The target was a hydrogenase maturation protease from Archaea.

Target sequence: MKSRLEKIAGKGKVYVLGLGNTDRADDGAGILVAESLKKHFPSNSFSEHDGVEGIVLDISEKKEISTILFVDAADLRLDPGSIVVVSKEDIREREITTHRVAVALLASLLKSNGKDSAVICIQPATIQFRGEISEPVAGAVNKLVRLLEEIMETRNRR

Starting minibinder sequence: SEERRRAARLLENFEEEAEIVRALIEYYEEEGPERYKDTIAFAKRLLKKLEEKAAEKREELRQ

Here is the predicted structure of the unmutated complex.
């Protein structure tokens, strides 16, 4: 997984945008990833709480080479906590995220302005309202945070 | 100038995306405004930001 993420991230700056809903158990996984990354990468890690539509537009205006990694829970029909990286080419056609339309629009905008993007999908166990994050998804979140910290450290340098 | 050419490209891209977003809002409002409430709300927020950015670029190009 790490080598695939490094290939997708390329050599430019990396932004992580966490999507989902923390009120619905594992549907908050993407937000948890992004919020955890803010501790060390506050300028490159954002969640739905920060208004991702405005952030994508701000990134789109920058001259820098960059890649935007969306993190979201999606039903992949895999074991809970499974992580799959979906390329920008597949985002619109697959609709594998809980925010499928939003991600498709944001990825299209980024592409039009010369930015790369991909979606990191986490397989949920449960999205019950007011449910807690499941153990396998919490493990996936922690693993993904560590991998993204390594990738961002070499590219974003605080 | 390169700055003016870049601003013109950004403006064109923001305007094109705004047209796509307007069409999607109209579509979802017709299909089911309550069923697609969250999608419509997101699309309207995105449209507002796109219109703001486009207006900024139009002003830059007027100079």
């Amino acid at each position: 997984m790490k080598s695939r993420l490094e290939k997708i991230a390329g050599k430019g700056k990396v932004y992580v945008l966490g999507l989902g809903n923390t009120d619905r158990a594992d549907d908050g996984a993407g937000i948890l990833v992004a919020e955890s990354l803010k501790k060390h990468f506050p300028s490159n890690s954002f969640s739905e709480h920060d208004g991702v539509e405005g952030i994508v537009l701000d990134i789109s205006e920058k001259k820098e080479i960059s890649t935007i990694l969306f993190v979201d829970a999606a039903d992949l029909r895999l074991d809970p906590g499974s992580i799959v990286v979906v390329s920008k080419e597949d985002i619109r056609e697959r609709e594998i995220t809980t925010h499928r339309v939003a991600v498709a629009l944001l990825a299209s905008l980024l592409k039009s302005n010369g930015k790369d993007s991909a979606v990191i999908c986490i397989q949920p166990a449960t999205i019950q309202f007011r449910g807690e994050i499941s153990e396998p998804v919490a493990g996936a979140v922690n693993k993904l945070v560590r991998l993204l910290e390594e990738i961002m450290e070499t590219r974003n340098r605080r | 100038s390169e700055e003016r050419r870049r601003a013109a490209r950004l403006l064109e891209n923001f305007e094109e995306e705004a047209e796509i977003v307007r069409a999607l809002i109209e579509y979802y409002e017709e299909e089911g405004p309550e069923r697609y409430k969250d999608t419509i709300a997101f699309a309207k927020r995105l449209l507002k930001k796109l219109e703001e950015k486009a207006a900024e670029k139009r002003e830059e190009l007027r100079q």

Every structure and effect reported here was computed rather than measured.

The first variant changed leucine 46 to phenylalanine in the binder's second helix, and predicted affinity fell sharply. Leu46 had rested against the target's Glu53 and Leu105. The variant could not be placed on the target with confidence, so no new contacts explained the drop. The starting design remained the incumbent, the best design so far.

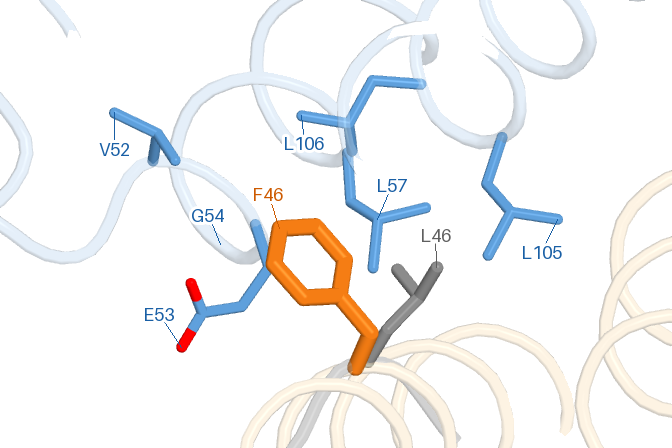
Leucine 46 to phenylalanine, overlaid on the earlier pose near target Glu53, Leu57 and Leu105, with the old side chain gray, the new one orange and target residues blue. Each close-up shows one of several predicted models, with close polar atoms joined by dashes; the text goes by what most predictions agree on, which may be fewer bonds.

The combined effect of alanine 7 to threonine, aspartate 38 to glutamate and threonine 39 to valine on predicted binding was favorable. Binder positions 7 and 38 made no consistent contact before or after, while position 39 stayed against the target's Val101. Valine replaces threonine's hydroxyl with a methyl group, plausibly suiting this nonpolar neighbor, although no single change could be credited. All three were carried forward.

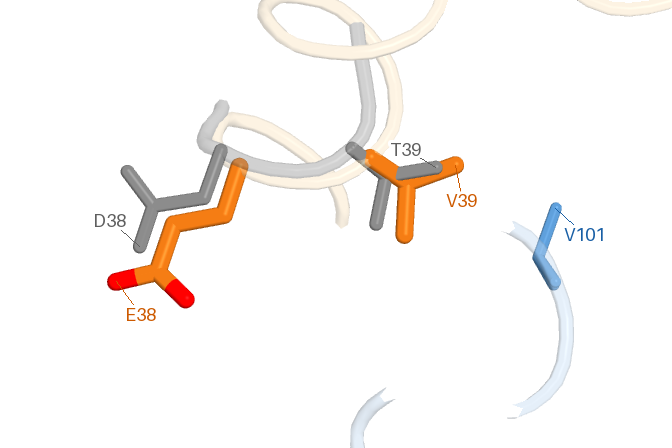
Threonine 39 to valine and aspartate 38 to glutamate, shown with target Val101.

For the binder carrying asparagine 13 to threonine, leucine 24 to methionine and lysine 53 to tyrosine, predicted association was strongly disfavored relative to the incumbent. Asn13 had hydrogen-bonded to the target's Asn113 and Ser112 backbone, Leu24 had touched its Leu105, and Lys53 had formed salt bridges with its Asp58 and Glu61. Threonine's shorter reach and tyrosine's lack of charge may have mattered, but no reliable pose emerged to show it.

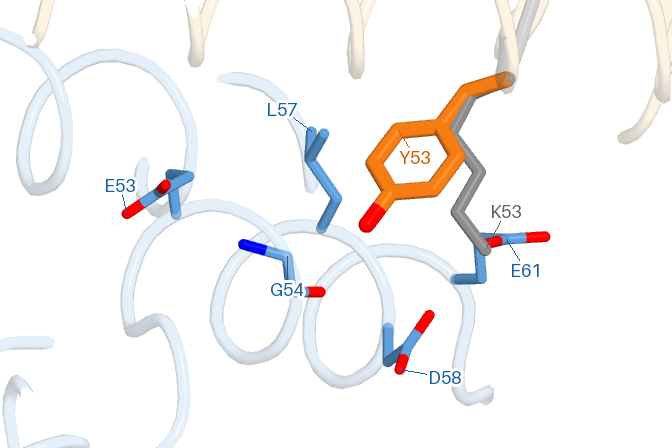
Lysine 53 to tyrosine, overlaid on the earlier pose beside target Leu57, Asp58 and Glu61.

Changing lysine 53 to histidine alone left a weaker predicted binder. Histidine, shorter and mostly uncharged, kept contact with the target's Leu57 but lost the salt bridges to its Asp58 and Glu61. In this setting, a new contact between binder Leu10 and target Glu61 apparently did not make up the difference.

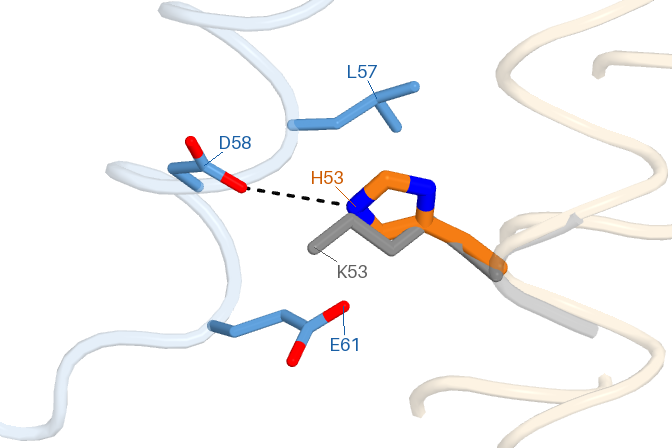
Lysine 53 to histidine, with target Leu57, Asp58 and Glu61.

Phenylalanine 14 to isoleucine yielded a binder predicted to grip the target far less firmly than the incumbent. From the first helix, the ring had reached the target's Leu57, Glu61 and Leu109, whereas isoleucine made no lasting contact. Binder Arg6 also lost its hydrogen bond to the target's Lys62 backbone, and binder Lys53 left target Leu57. Hydrophobicity evidently needed the ring's reach to be useful here.

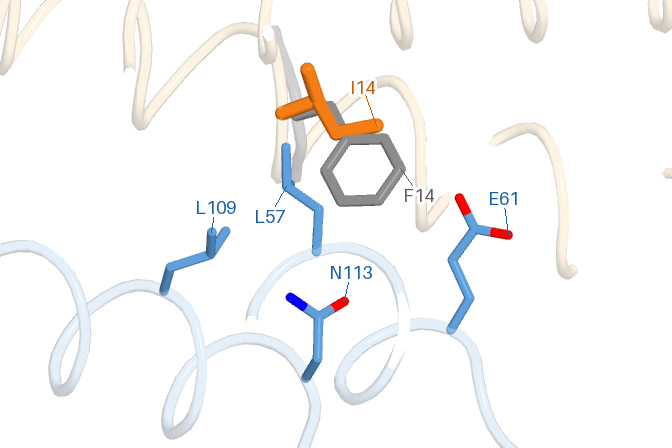
Phenylalanine 14 to isoleucine, with target Leu57, Glu61 and Leu109.

With asparagine 13 to aspartate, glutamate 17 to histidine and leucine 50 to histidine, predicted affinity went steeply down. Aspartate lacks the amide donor of Asn13, a partner of the target's Ser112 and Asn113. The histidines put polar rings where Glu17 had met target Leu109 and Leu50 had met target Leu57 and Leu109. Any of these could have been costly, and the binder's placement was too uncertain to tell.

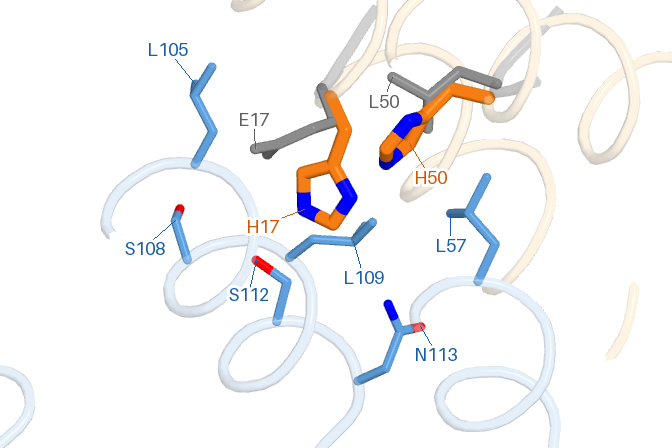
Glutamate 17 to histidine and leucine 50 to histidine, overlaid on the earlier pose near target Leu57 and Leu109.

The effect of leucine 46 to phenylalanine, now made in an incumbent containing Thr7, Glu38 and Val39, was predicted to be favorable. The ring kept leucine's contacts with the target's Glu53 and Leu105 and extended to its Leu57, Leu106 and Leu109. Fuller coverage of this hydrophobic patch probably helped. The same change had fared very poorly in the starting design, so its value depended on the surrounding sequence, for reasons the contacts did not reveal. Phe46 was retained.

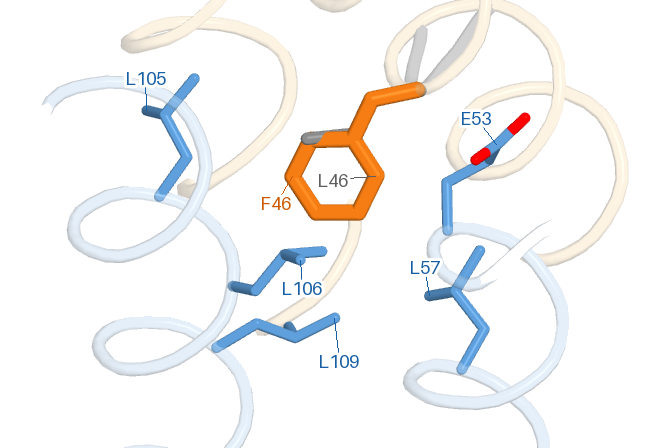
Leucine 46 to phenylalanine, with target Glu53, Leu57, Leu105, Leu106 and Leu109.

When lysine 53 to histidine was made in this new incumbent, predicted association was heavily disfavored. The change again removed the positive charge that had paired with the target's Asp58 and Glu61. This time no dependable pose was found, leaving the larger penalty unexplained.

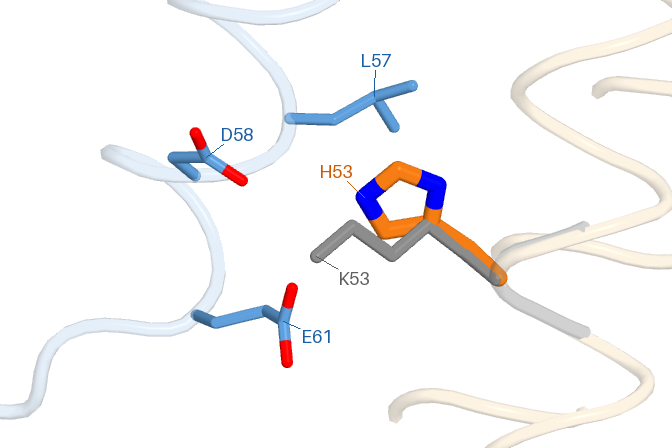
Lysine 53 to histidine, overlaid on the earlier pose beside target Leu57, Asp58 and Glu61.

Introducing glutamate 17 to methionine, lysine 53 to histidine and glutamate 60 to alanine together left a stronger predicted binder. Met17 traded a hydrogen bond to the target's Ser108 for packing against it, and offered a nonpolar chain to target Leu109. His53 lay against target Leu57 and hydrogen-bonded to target Glu61, while binder Lys49 lost touch with that leucine. Binder position 60 made no stable contact either way.

Since histidine alone had been harmful in the same incumbent, one or both of its companions must have compensated, perhaps through better packing or reduced negative charge. All three changes entered the incumbent.

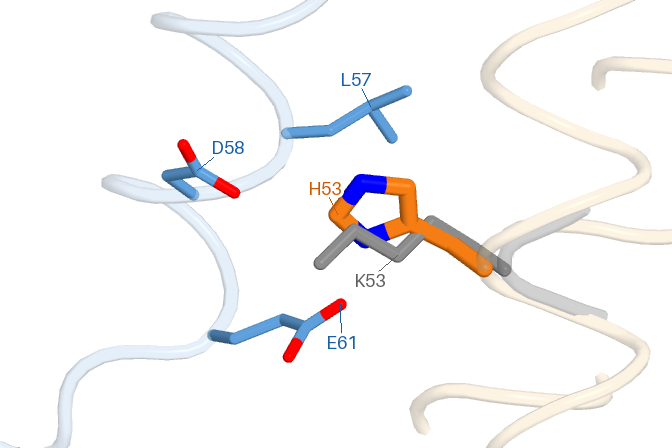
Lysine 53 to histidine, shown among target Leu57, Asp58 and Glu61.

Glutamate 3 to glutamine, tyrosine 28 to asparagine and phenylalanine 46 to tryptophan gave a binder with a looser predicted grip. Gln3 exchanged a salt bridge with the target's Lys63 for a hydrogen bond, and Asn28 lost tyrosine's faint contact with target Ile96 and Val101. Trp46 gained a hydrogen bond to the target's Glu53 backbone but no longer met its Leu57. Target Leu105 also lost binder Leu24 and gained binder Met17, suggesting that the bulkier ring may have shifted the packing.

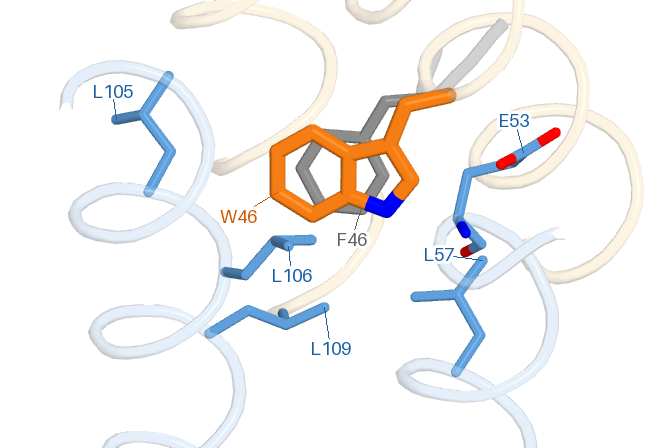
Phenylalanine 46 to tryptophan, with target Glu53, Leu57, Leu105, Leu106 and Leu109.

With lysine 57 to glutamate, predicted affinity went down. Lys57 had lain against the target's Glu61 and formed a salt bridge with it, whereas glutamate placed a negative charge beside that carboxylate. Repulsion in place of attraction was the likely cause, despite added packing of binder His53 against the same target residue.

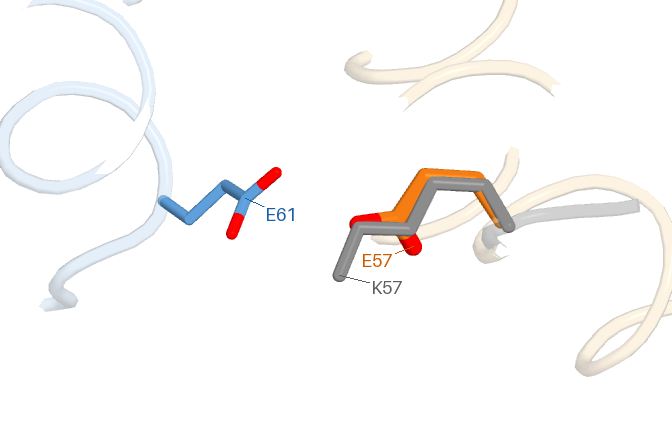
Lysine 57 to glutamate, beside target Glu61.

The effect of asparagine 13 to histidine, phenylalanine 14 to leucine and arginine 45 to alanine on modelled binding was severely detrimental. The variant replaced the amide bonded to the target's Ser112 and Asn113, the ring covering its Leu57 and Leu109, and the charge paired with its Glu53. No trustworthy pose resulted, and the loss could not be apportioned, though it agreed with the earlier cost of removing Phe14.

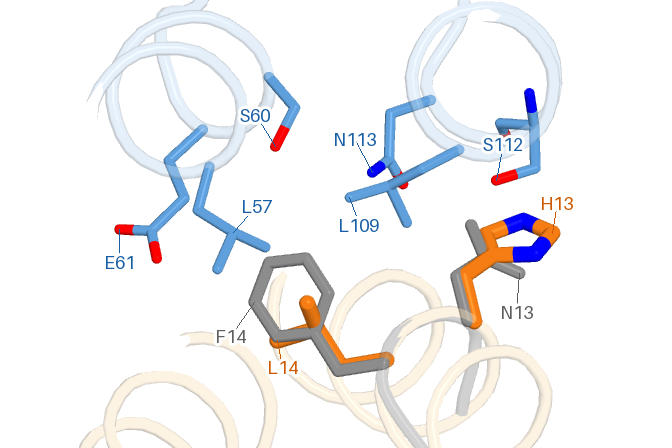
Asparagine 13 to histidine and phenylalanine 14 to leucine, overlaid on the earlier pose near target Leu57, Glu61, Leu109 and Asn113.

For the binder carrying arginine 6 to leucine, lysine 49 to methionine and leucine 50 to phenylalanine, predicted association was much less favorable than for the incumbent. Leucine could not reproduce Arg6's hydrogen bonds to the target backbone at Glu61 and Lys62. Lys49 had touched target Gly54, and Leu50 target Leu57, where a ring may have been too bulky. Without a well-defined pose, these explanations stayed tentative.

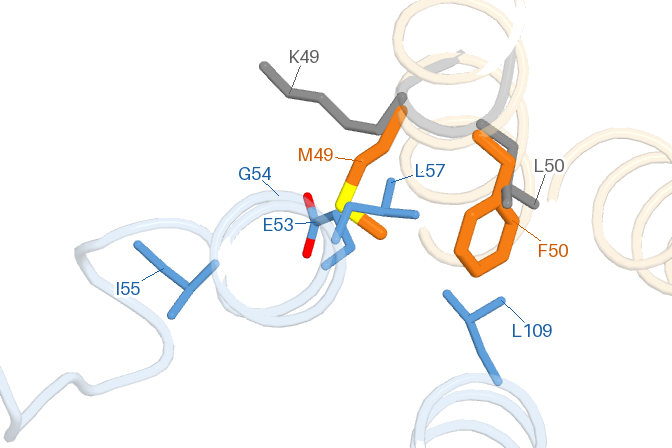
Lysine 49 to methionine and leucine 50 to phenylalanine, overlaid on the earlier pose near target Gly54 and Leu57.

Making phenylalanine 14 to valine, leucine 24 to glutamine and phenylalanine 42 to tyrosine left a far weaker predicted binder. Val14 only grazed the target's Glu61, and polar Gln24 only brushed its Val101 and Leu105. Tyr42 hydrogen-bonded to target Glu53 and stayed on target Ala102, but gave up target Leu106. Binder Phe46 also left target Leu57, and binder Glu3 lost its salt bridge. The new hydrogen bond seemed a poor exchange for so much nonpolar packing.

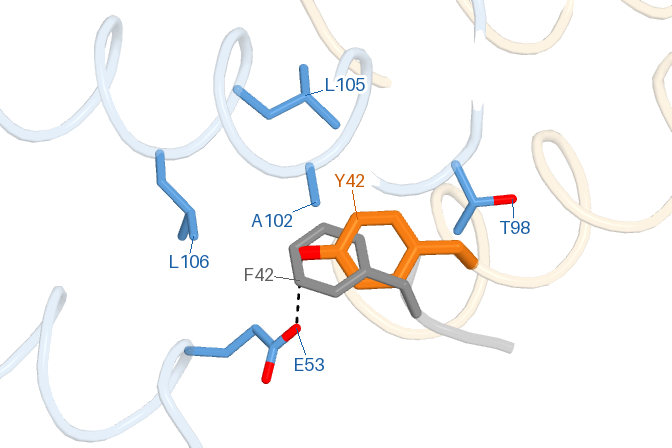
Phenylalanine 42 to tyrosine, with target Glu53, Ala102 and Leu106.

Methionine 17 to glutamine, isoleucine 20 to leucine and leucine 50 to arginine produced a binder expected to hold the target much less firmly. Met17 had covered the target's Ser108 and Leu109, Ile20 had skimmed its Leu105, and Leu50 had rested on its Leu57. Bringing polar and charged groups to these leucines was a plausible cause, although the variant's position remained unresolved.

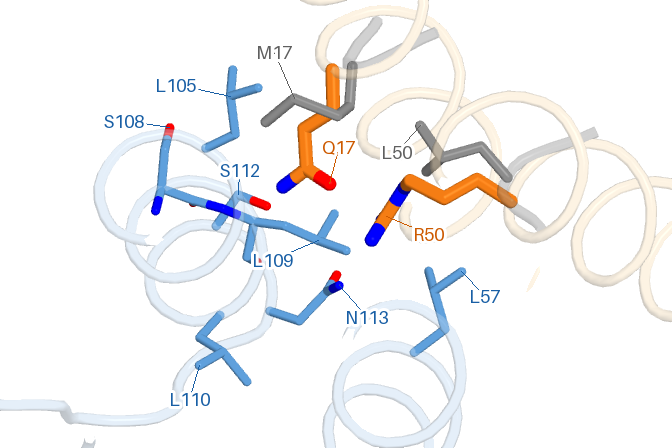
Methionine 17 to glutamine and leucine 50 to arginine, overlaid on the earlier pose near target Leu57, Ser108 and Leu109.

With glutamate 3 to glutamine alone, predicted affinity was essentially flat, and the incumbent stood. The salt bridge to Lys63, in a target loop, disappeared without replacement, so it apparently contributed little. This also pointed to asparagine 28 or tryptophan 46 as the likelier liability in the earlier variant containing Gln3.

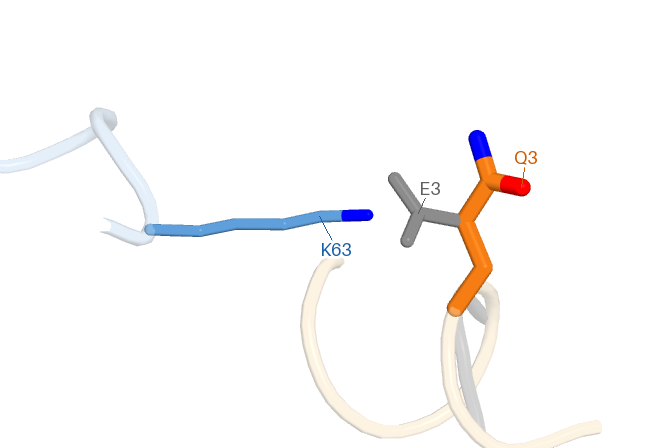
Glutamate 3 to glutamine, with target Lys63.

The effect of glutamate 3 to isoleucine, arginine 6 to lysine and glutamate 38 to lysine on predicted binding was detrimental. Ile3 lost contact with the target's Lys63, and Lys38 scarcely reached its Thr98, against which Glu38 had come to rest. Lys6 still touched target Lys63 but lacked arginine's backbone hydrogen bonds. Arginine's branched set of donors may therefore have mattered more than its charge, though this change was not isolated.

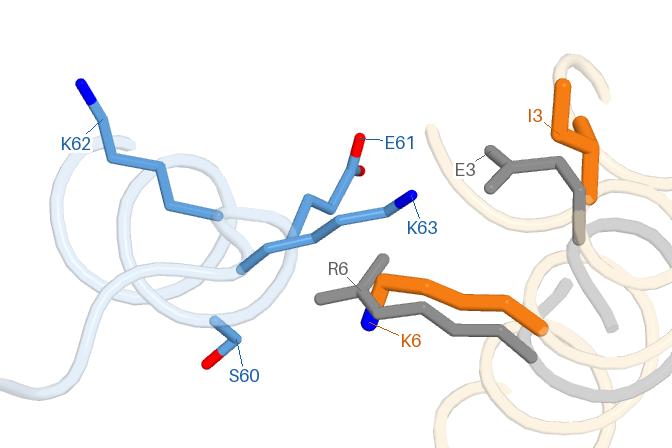
Arginine 6 to lysine and glutamate 3 to isoleucine, with target Glu61, Lys62 and Lys63.

For the binder carrying valine 21 to leucine, glutamate 38 to leucine and leucine 50 to arginine, predicted association fell far below the incumbent's. Val21 had lightly touched the target's Leu105, and Glu38 had packed against its Thr98. No credible pose was obtained, but arginine again replaced the leucine facing target Leu57, where a charge would probably be hard to bury.

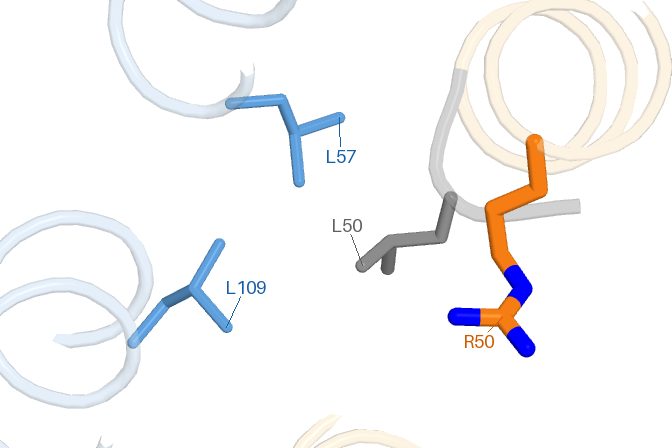
Leucine 50 to arginine, overlaid on the earlier pose near target Leu57 and Leu109.

The best design overall carried alanine 7 to threonine, glutamate 17 to methionine, aspartate 38 to glutamate, threonine 39 to valine, leucine 46 to phenylalanine, lysine 53 to histidine and glutamate 60 to alanine. It was predicted to bind far better than the starting design, with a confidently modelled interface.

Final sequence: SEERRRTARLLENFEEMAEIVRALIEYYEEEGPERYKEVIAFAKRFLKKLEEHAAEKREALRQ

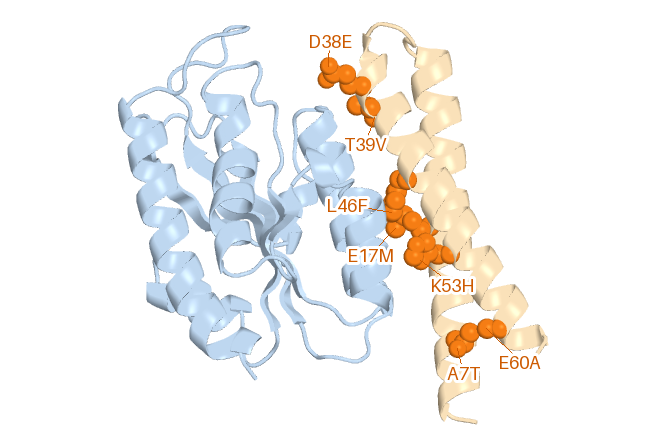
The final complex, with the target pale blue, the binder pale orange and side chains that differ from the start as orange spheres.

The predictions favored nonpolar coverage of the target's helical Leu57, Leu105, Leu106 and Leu109. Phenylalanine at binder positions 14 and 46 had the most direct support, although Phe46 helped only after other changes. Binder Met17, Leu24, Val39, Phe42 and Leu50 completed this surface, on evidence from grouped changes. Around it, the predictions favored a positive charge at binder position 57 for target Glu61 and, less certainly, Arg45 for target Glu53, with Arg6 and Asn13 hydrogen-bonding to the target backbone. Binder position 53 preferred lysine unless histidine arrived with Met17 and Ala60, while the charge at position 3 was dispensable.

The changes to avoid, by these predictions, were smaller aliphatic side chains at binder position 14 and a negative charge at position 57. Every variant that replaced binder Arg6, Asn13, Leu24 or Leu50 also fared worse, though always with other changes present.